Researcher: The target is the bacterial molybdopterin synthase sulfur carrier subunit: MATIRIPSTMRTLTRNQADVVIPGATVREVLANLDASYPGIGSKLLDERGAVRRYVNVFLNEDDIRALSELDTPVQDSDRLTLIPAMAGG

The starting antibody Fv, with heavy (HC) and light (LC) chains each numbered sequentially, is: VH: QVQLVQSGAEVKKPGASVKVSCKGSGYTFTIFDIHWVRQAPGQRLEWIGEIMPLYGKPKYNQKFKGRVTLTVDISASTAYMELSSLRSEDTAVYYCARDTDTYALPIWGQGTLVTVSS VL: DVVMTQSPLSLPVTPGEPASISCRSSQSLLSSRGKNLLNWYLQKPGQSPQLLIYGASNRASGVPDRFSGSGSGTDFTLKISRVEAEDVGVYYCMQSLELPYTFGQGTKVEIK

Backbone model:
């Protein structure tokens, strides 16, 4: 069970919710379950090989998952995922 | 325009090391991975490894494990490949290439000839 | 490692005629997202490889429409509908589904 912060550019895909609660034990599972609950969001987040798109950052709490175990990064109850378009900060 | 520019040709003796540079321009260097590929005379292309510039995380072809080191200097937008314990069969043109989200390699450096001879 | 096998290895052609190159992989190149991670390159004499086709069938930017790619799973084809003199060189397929990326042996296309 993780809370996912949805960026404003994707909120129409989550019925205008900024935060959604999604189950999963890894980032991979959480994102798969997010896509199952809100079809279309997976194609915005994952590329053709099933990795996180280069223009999307995923933070587990305060840590970029690319510095951790990427999609295999464990997710615990009360964890927060933040989806950030890469280069949006730039 | 997106461009990768490599360092010049090198002649080395067996047992030495070589370090090839690859400077990227025309894009945000940290977004895409830099791959290294070589081509010995008359042979097929051979993938050496890749590096994720943002966190300096390399992945290597096991064939070269222990002999190749991939690094980056983000402030210079430059990737480096160092190959140690050179042998004559390492004589090849060494390319850097940038990937995309489709995992093709659309952008290639001009190549660096490394000649290993006694 | 995924083994990539091309045929033919040498392909003499007459300008204006079609050409076809086959690439076979030792395992399926279909990703979990339903995409075939098979790419085609042309290496002209003295040049770096140039991307022609990505994802089995998508032309790279600036590539003429006489080049087309097809296939799925383990069997892929590059076709040139009308060979031109500038198309000479060595054609390589490459799989990018798994590390290490692996290339076919190359198909040398030349004017006869």
């Amino acid at each position: 069970m993780a809370t996912i912060r949805i960026p404003s550019t994707m909120r129409t895909l989550t019925r205008n919710q900024a935060d959604v609660v999604i189950p999963g034990a890894t980032v991979r599972e959480v994102l798969a379950n997010l896509d199952a609950s809100y079809p279309g969001i997976g194609s915005k987040l994952l590329d053709e090989r099933g990795a996180v798109r280069r223009y999307v950052n995923v933070f587990l709490n305060e840590d970029d998952i690319r510095a951790l175990s990427e999609l295999d990064t464990p997710v615990q109850d009360s964890d927060r995922l933040t989806l950030i378009p890469a280069m949006a900060g730039g | 325009q997106v461009q990768l520019v490599q360092s010049g040709a090198e002649v080395k003796k067996p047992g030495a090391s070589v370090k090839v540079s690859c400077k990227g321009s025309g894009y945000t260097f940290t977004i895409f991975d830099i791959h290294w590929v070589r081509q010995a005379p008359g042979q097929r292309l051979e993938w050496i490894g890749e590096i994720m510039p943002l966190y300096g995380k390399p992945k290597y072809n096991q064939k070269f494990k222990g002999r190749v080191t991939l690094t980056v200097d983000i402030s210079a937008s430059t990737a480096y490949m160092e190959l140690s314990s050179l042998r004559s069969e390492d004589t090849a043109v060494y390319y850097c290439a940038r990937d995309t989200d489709t995992y093709a390699l659309p952008i290639w450096g001009q190549g660096t000839l490394v000649t290993v001879s006694s | 490692d995924v083994v990539m096998t091309q045929s033919p290895l040498s392909l003499p052609v007459t300008p204006g005629e079609p050409a076809s190159i086959s690439c076979r992989s030792s395992q399926s190149l279909l990703s979990s997202r339903g995409k075939n991670l098979l790419n085609w390159y042309l290496q002209k004499p003295g040049q770096s490889p140039q991307l022609l086709i990505y994802g089995a069938s998508n032309r790279a930017s600036g590539v003429p429409d006489r080049f087309s790619g097809s296939g799925s799973g383990t069997d892929f084809t590059l076709k040139i509908s009308r060979v031109e003199a500038e198309d000479v060189g060595v054609y390589y397929c490459m799989q990018s589904l798994e590390l290490p990326y692996t290339f076919g042996q190359g198909t040398k296309v030349e004017i006869k």

All structures and binding effects here are computed predictions, not measurements.

Would LC leucine 37 to aspartate, in CDR-L1, leave this antibody worse at engaging the target, or better?

Modeller: Far worse, by prediction. LC Leu37 rests against target Arg49, and the variant has no reliable pose. Although aspartate could attract arginine, this spot seems to need a nonpolar surface for the long side chain to lie on. The starting sequence remains the working design.

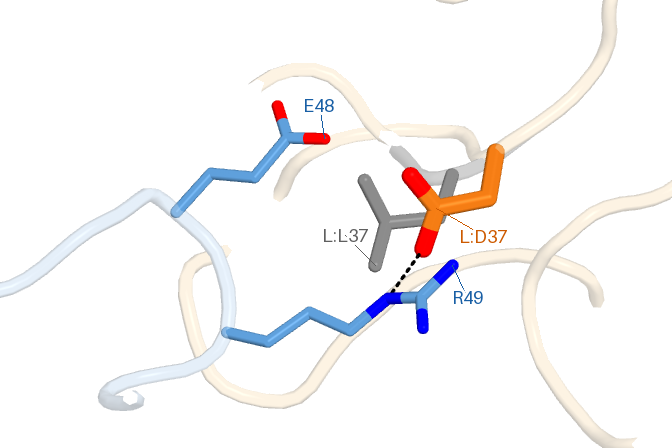
LC leucine 37 to aspartate beside target Glu48 and Arg49, with the old side chain gray, the new one orange and target residues blue. Throughout, dashed lines are the polar contacts of just the one model drawn; the text goes by what most predictions agree on, which may be fewer bonds.

Researcher: Does LC lysine 35 to aspartate, in the same loop, hurt binding?

Modeller: Yes, predicted binding weakens. LC Lys35 lies against target Glu48, so reversing its charge probably brings two repelling carboxylates together. That is an inference, since the variant cannot be placed with confidence.

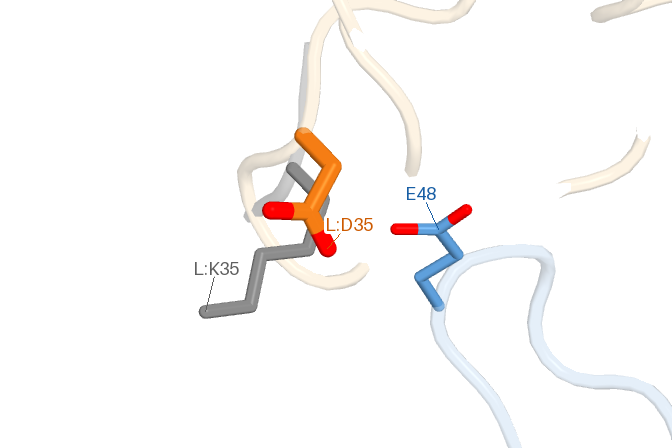
LC lysine 35 to aspartate, with target Glu48.

Researcher: Would HC aspartate 101 to glutamate, in CDR-H3, be preferred over the working design?

Modeller: No, neither is predicted to bind better, so aspartate stays. Both residues form a salt bridge with target Arg53 and a hydrogen bond to the backbone of target Arg54. The longer glutamate adds packing against Arg53 and avoids a close approach to the like-charged target Asp47, but HC Asp33 loses its salt bridge to Arg54. These effects may cancel.

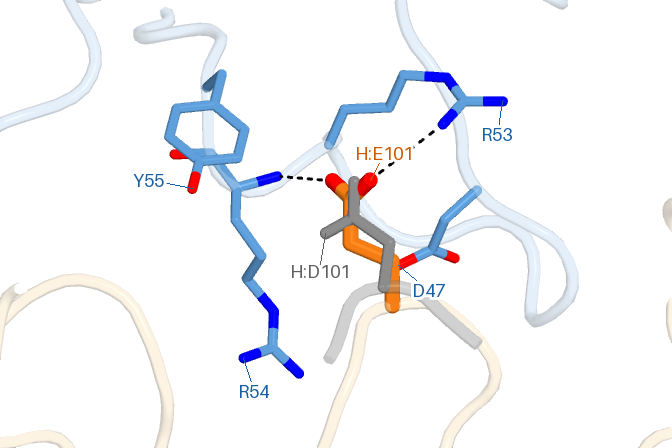
HC aspartate 101 to glutamate, with target Asp47, Arg53, Arg54 and Tyr55.

Researcher: Would HC threonine 28 to aspartate plus HC aspartate 33 to histidine, both in CDR-H1, strengthen or weaken binding?

Modeller: Weaken it, in the prediction. HC Thr28 has no steady target contact, while HC Asp33 pairs with target Arg54. Histidine may fit poorly there, but with simultaneous mutations and an uncertain pose, neither can be singled out.

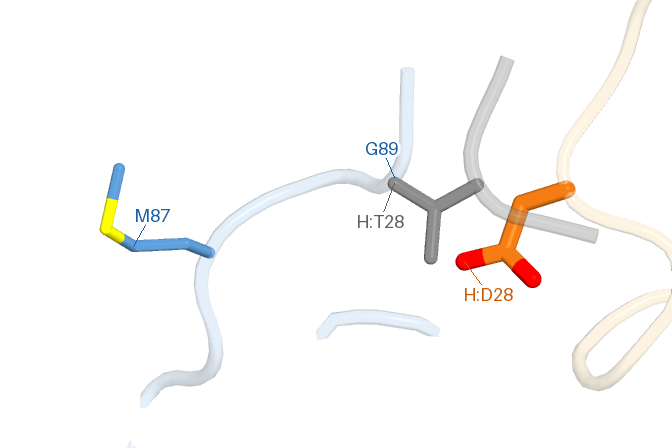
HC threonine 28 to aspartate, with target Met87 and Gly89.

Researcher: Does HC aspartate 99 to leucine in CDR-H3, with LC tyrosine 101 to asparagine in CDR-L3, harm binding?

Modeller: Yes, it is expected to. HC Asp99 forms a salt bridge with target Arg54, and LC Tyr101 hydrogen-bonds to target Arg49. No dependable pose emerges, but leucine cannot supply the charge and asparagine may be too short to reach. Either could account for the decline.

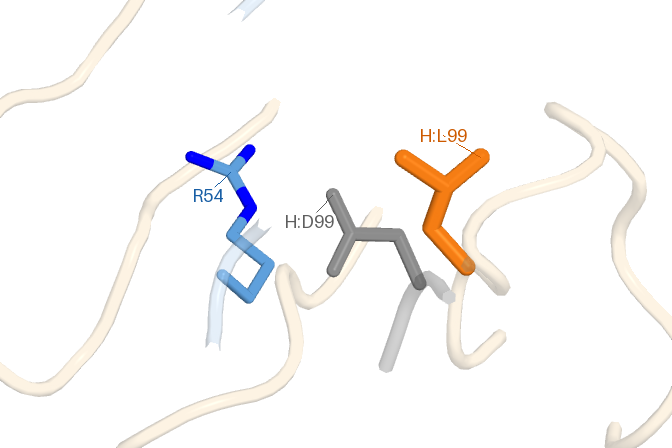
HC aspartate 99 to leucine, with target Arg54.

Researcher: Would a variant with HC tyrosine 55 to phenylalanine in CDR-H2 and LC serine 31 to aspartate in CDR-L1 be preferred?

Modeller: No, the working design is predicted to bind far better. HC Tyr55 hydrogen-bonds to target Asp64 and packs against it, Arg66 and Ala67. LC Ser31 hydrogen-bonds to the backbone of target Glu48. The mutations remove both hydroxyls and add negative charge near that glutamate. Any of this could matter, and the new contacts are unresolved.

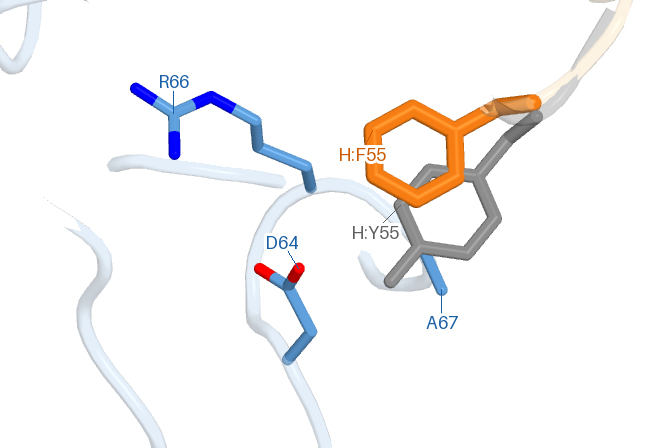
HC tyrosine 55 to phenylalanine, laid onto the earlier design's pose, with target Asp64, Arg66 and Ala67.

Researcher: Would HC tyrosine 55 to isoleucine, on its own, be better or worse?

Modeller: Worse for computed binding, and the variant's placement is uncertain. Isoleucine has neither a hydroxyl for target Asp64 nor a flat ring to lay against target Arg66 and Ala67. This trial suggests that hydrophobic bulk alone is not enough here.

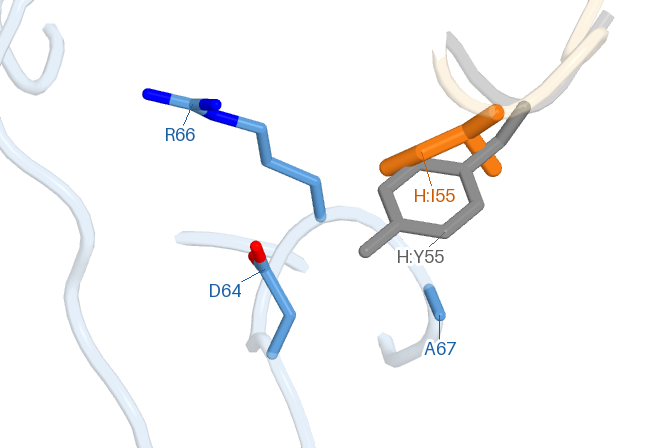
HC tyrosine 55 to isoleucine, with target Asp64, Arg66 and Ala67.

Researcher: Does HC aspartate 33 to serine, together with LC serine 32 to aspartate in CDR-L1, hurt?

Modeller: Yes, modelled binding falls. Serine cannot keep the HC Asp33 salt bridge to target Arg54. LC Ser32 only grazes target Arg49 and Gly50, so a charge there might shed water without gaining a good partner. Without a trustworthy pose, the cause stays open.

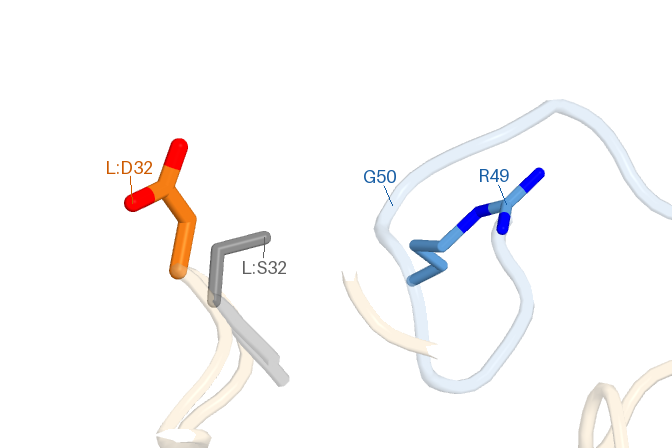
LC serine 32 to aspartate, with target Arg49 and Gly50.

Researcher: Would LC arginine 33 to lysine, in CDR-L1, be favored over the working design?

Modeller: No, predicted binding is about the same, and arginine stays. LC Arg33 lies against target Glu48 and Gly50. Lysine keeps only the Glu48 contact, while HC Thr102 loses its own packing there. Another long, positive side chain apparently serves about as well.

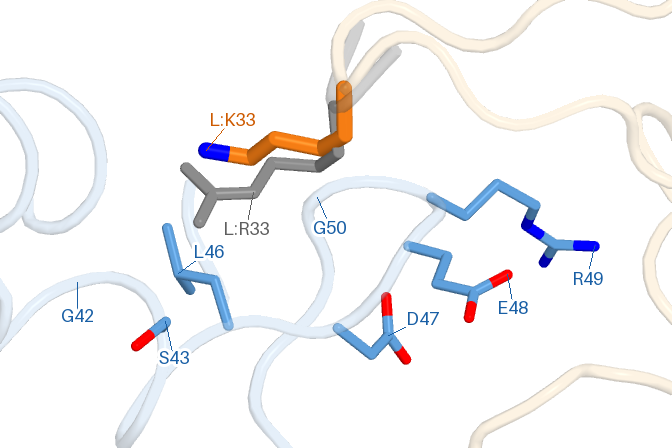
LC arginine 33 to lysine, with target Leu46, Asp47, Glu48 and Gly50.

Researcher: Would HC aspartate 33 to asparagine combined with HC aspartate 101 to glutamate give a weaker binder or a stronger one?

Modeller: A stronger one, by prediction, and both mutations enter the working design. HC Asn33 gives up the salt bridge and only brushes target Arg54. HC Glu101 keeps the bonds to target Arg53 and the Arg54 backbone, packs against both and target Tyr55, and avoids target Asp47.

Glutamate alone makes little difference, so asparagine appears to help in its company. Since glutamate already costs HC Asp33 its salt bridge, a neutral residue may be easier to accommodate than an unpaired charge.

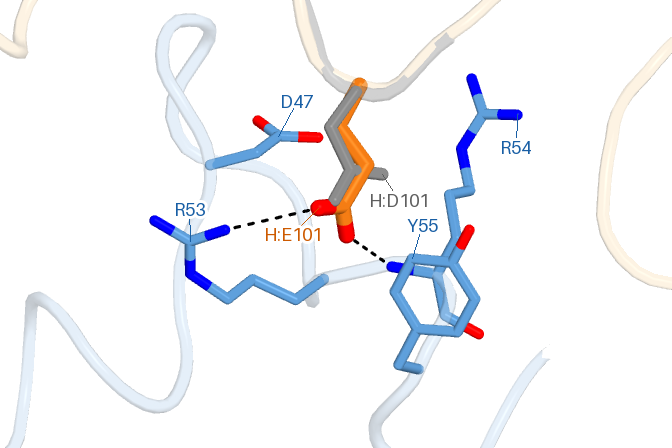
HC aspartate 101 to glutamate, with target Asp47, Arg53, Arg54 and Tyr55.

Researcher: Does HC glutamate 101 to tryptophan damage binding?

Modeller: Yes, the predicted loss is large, and no convincing pose is found. Tryptophan cannot replace the salt bridge to target Arg53, and its bulky rings probably crowd the place where glutamate meets the backbone of target Arg54.

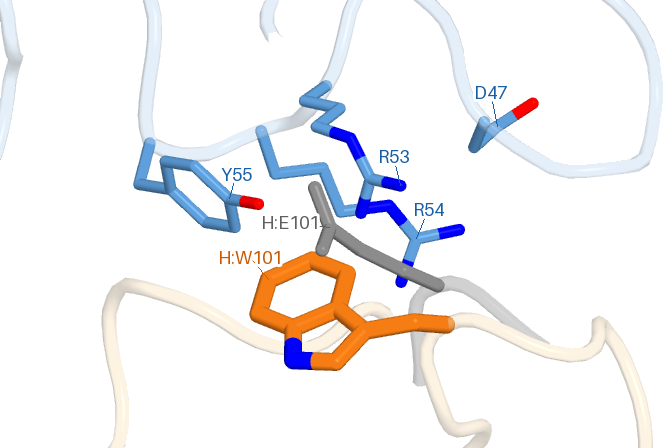
HC glutamate 101 to tryptophan, with target Asp47, Arg53, Arg54 and Tyr55.

Researcher: Would HC tyrosine 103 to histidine, in CDR-H3, be preferred?

Modeller: Yes, it is predicted to bind better and is carried forward. Like tyrosine, histidine packs against target Asp47 and Arg49 and hydrogen-bonds to Asp47, but it adds a hydrogen bond to Arg49. A compact ring whose nitrogens can donate and accept may suit this oppositely charged pair. Meanwhile, LC Ser31 gains packing against Arg49, and HC Thr102 loses it against target Glu48.

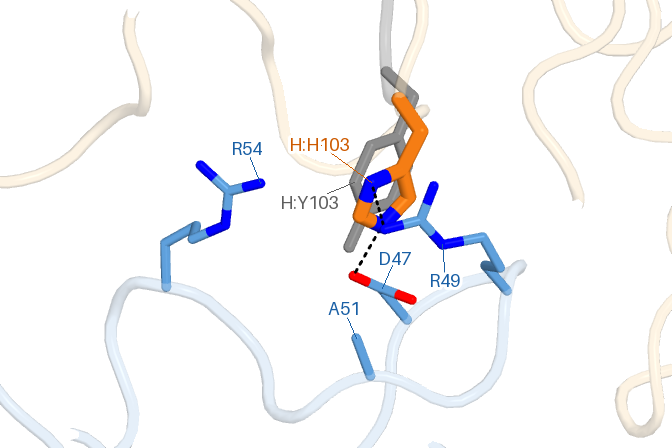
HC tyrosine 103 to histidine, with target Asp47, Arg49, Ala51 and Arg54.

Researcher: Would HC threonine 28 to asparagine, with HC threonine 100 to tyrosine in CDR-H3, improve or worsen binding?

Modeller: Worsen it greatly, the prediction says. HC Thr28 only skims target Gly89 and Gly90, and HC Thr100 hardly reaches target Arg54. Such faint contacts do not explain the loss. Tyrosine might distort CDR-H3, but the variant's pose is too uncertain to tell.

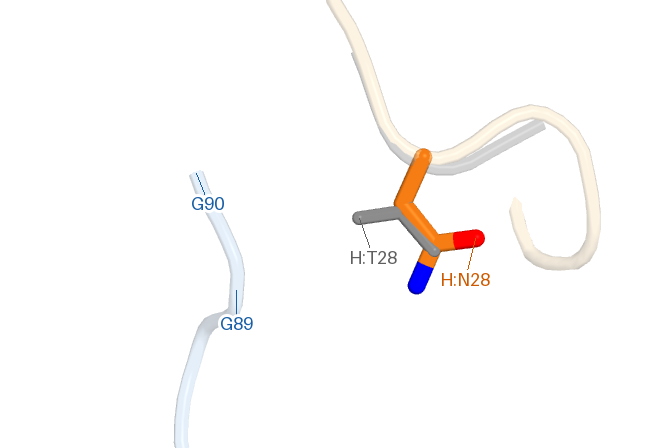
HC threonine 28 to asparagine, laid onto the earlier design's pose, with target Gly89 and Gly90.

Researcher: Does HC tyrosine 55 to histidine hurt binding?

Modeller: Yes, computed binding is weaker. Histidine still packs against target Asp64, Arg66 and Ala67, but the hydrogen bond to Asp64 disappears. This suggests that the reach of tyrosine's hydroxyl matters beyond simply having a ring.

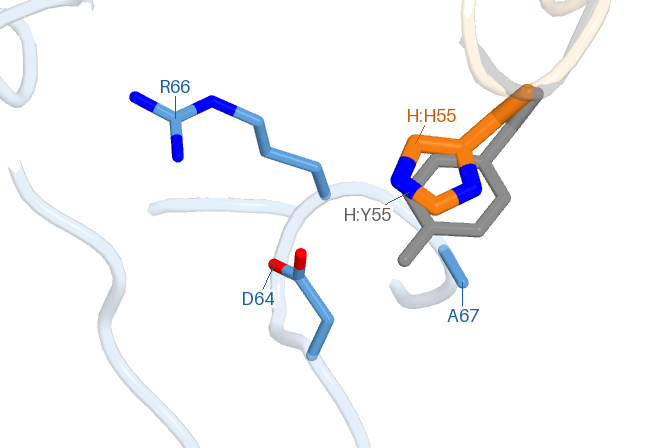
HC tyrosine 55 to histidine, with target Asp64, Arg66 and Ala67.

Researcher: Would HC lysine 57 to arginine in CDR-H2, plus LC lysine 35 to arginine, be the preferred variant?

Modeller: No, the working design is expected to bind better. HC Arg57 retains lysine's hydrogen bonds to the backbone of target Arg66 and Leu68 but loses the salt bridge to target Glu70. LC Arg35 rests against target Glu48, as lysine does. The missing bridge is a plausible cause, though this trial does not separate the mutations.

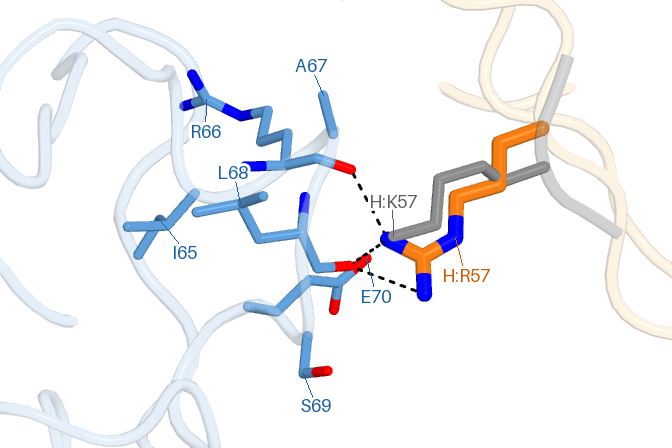
HC lysine 57 to arginine, with target Arg66, Leu68 and Glu70.

Researcher: Would HC threonine 100 to aspartate, with LC leucine 99 to alanine in CDR-L3, be worse or better?

Modeller: Better in predicted binding, so both are kept. HC position 100 only grazes target Arg54 before and after, and LC position 99 has no steady contact either way. Salt bridges are actually lost, between HC Lys59 and target Glu70 and between LC Arg33 and target Asp35. The contacts do not explain this gain.

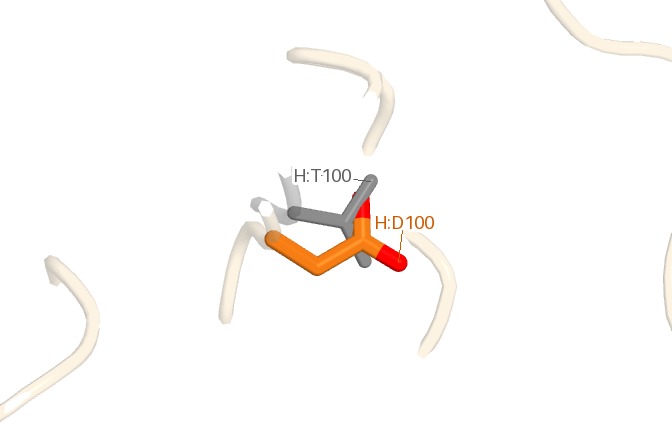
HC threonine 100 to aspartate, with no target residue close enough to be drawn.

Researcher: Does LC arginine 33 to valine, with LC leucine 97 to glutamine in CDR-L3, impair binding?

Modeller: Yes, modelled binding drops. LC Arg33 now spans target Leu46, Glu48 and Gly50, whereas valine reaches only Glu48. LC position 97 stays in marginal contact with target Arg49. Losing length and charge at LC position 33 could be responsible, but glutamine may contribute.

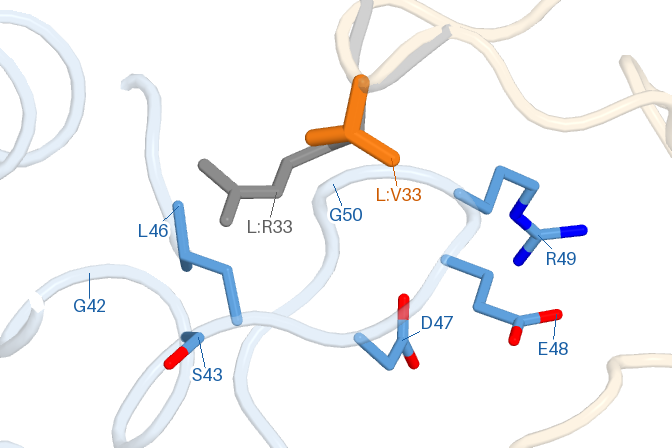
LC arginine 33 to valine, with target Leu46, Glu48 and Gly50.

Researcher: Would HC leucine 54 to lysine in CDR-H2, with LC glycine 34 to asparagine in CDR-L1, be preferred over the working design?

Modeller: Yes, it is predicted to bind better, and both mutations are kept. HC Leu54 scarcely meets target Asp64, whereas lysine forms a salt bridge with it. LC position 34 has no steady contact before or after, but neighboring LC Arg33 gains a hydrogen bond to the backbone of target Asp47. The charge pair, a subtly reshaped loop or both may be helping.

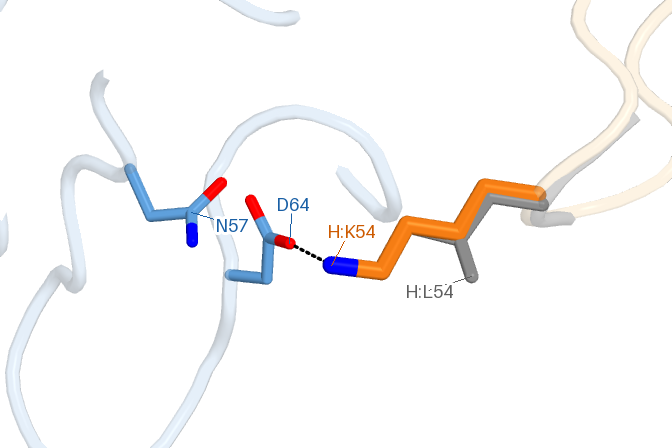
HC leucine 54 to lysine, with target Asn57 and Asp64.

Researcher: Which design is best overall?

Modeller: This working design, which is predicted to bind far better than the start and has a confidently modelled interface. It carries HC Asn33, Lys54, Asp100, Glu101 and His103, with LC Asn34 and Ala99.

Its sequence is: VH: QVQLVQSGAEVKKPGASVKVSCKGSGYTFTIFNIHWVRQAPGQRLEWIGEIMPKYGKPKYNQKFKGRVTLTVDISASTAYMELSSLRSEDTAVYYCARDDETHALPIWGQGTLVTVSS VL: DVVMTQSPLSLPVTPGEPASISCRSSQSLLSSRNKNLLNWYLQKPGQSPQLLIYGASNRASGVPDRFSGSGSGTDFTLKISRVEAEDVGVYYCMQSLEAPYTFGQGTKVEIK

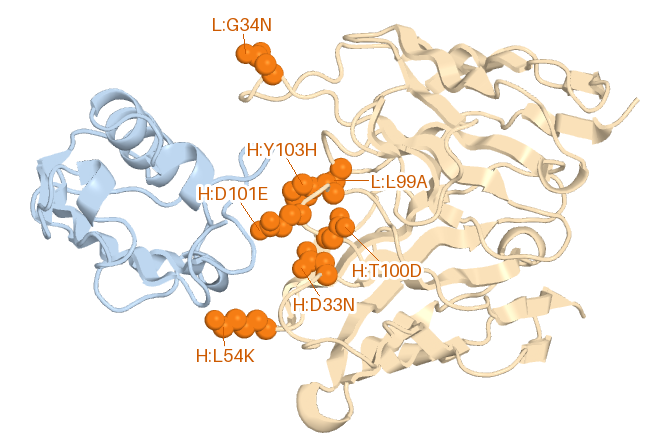
The whole final complex, with the target pale blue, the binder pale orange and side chains that differ from the start as orange spheres.

Researcher: What does this target want from a binder?

Modeller: The predictions favor side chains matched in both charge and reach to its charged loops. Target Arg53 and Arg54 pair with the acidic HC Glu101 and Asp99, with neutral HC Asn33 favored alongside that glutamate. HC Ile31, Phe32 and Met52 supply nonpolar packing against target Tyr55, Arg54 and Arg66, respectively.

Around target Asp47, Glu48 and Arg49, they favor hydrogen bonds from HC His103, LC Ser31, LC Tyr101 and the LC Ser96 backbone, a nonpolar LC Leu37, and long positive side chains at LC positions 33 and 35. From target Asp64 to Glu70, they favor the ring and hydroxyl of HC Tyr55, flanked by HC Lys54 and Lys57, although the evidence for those lysines comes from paired mutations.

They disfavor aspartate at LC positions 35 and 37, tryptophan at HC position 101, and the replacements tried for HC Tyr55. An opposite charge nearby on the target is not reason enough to give up good packing.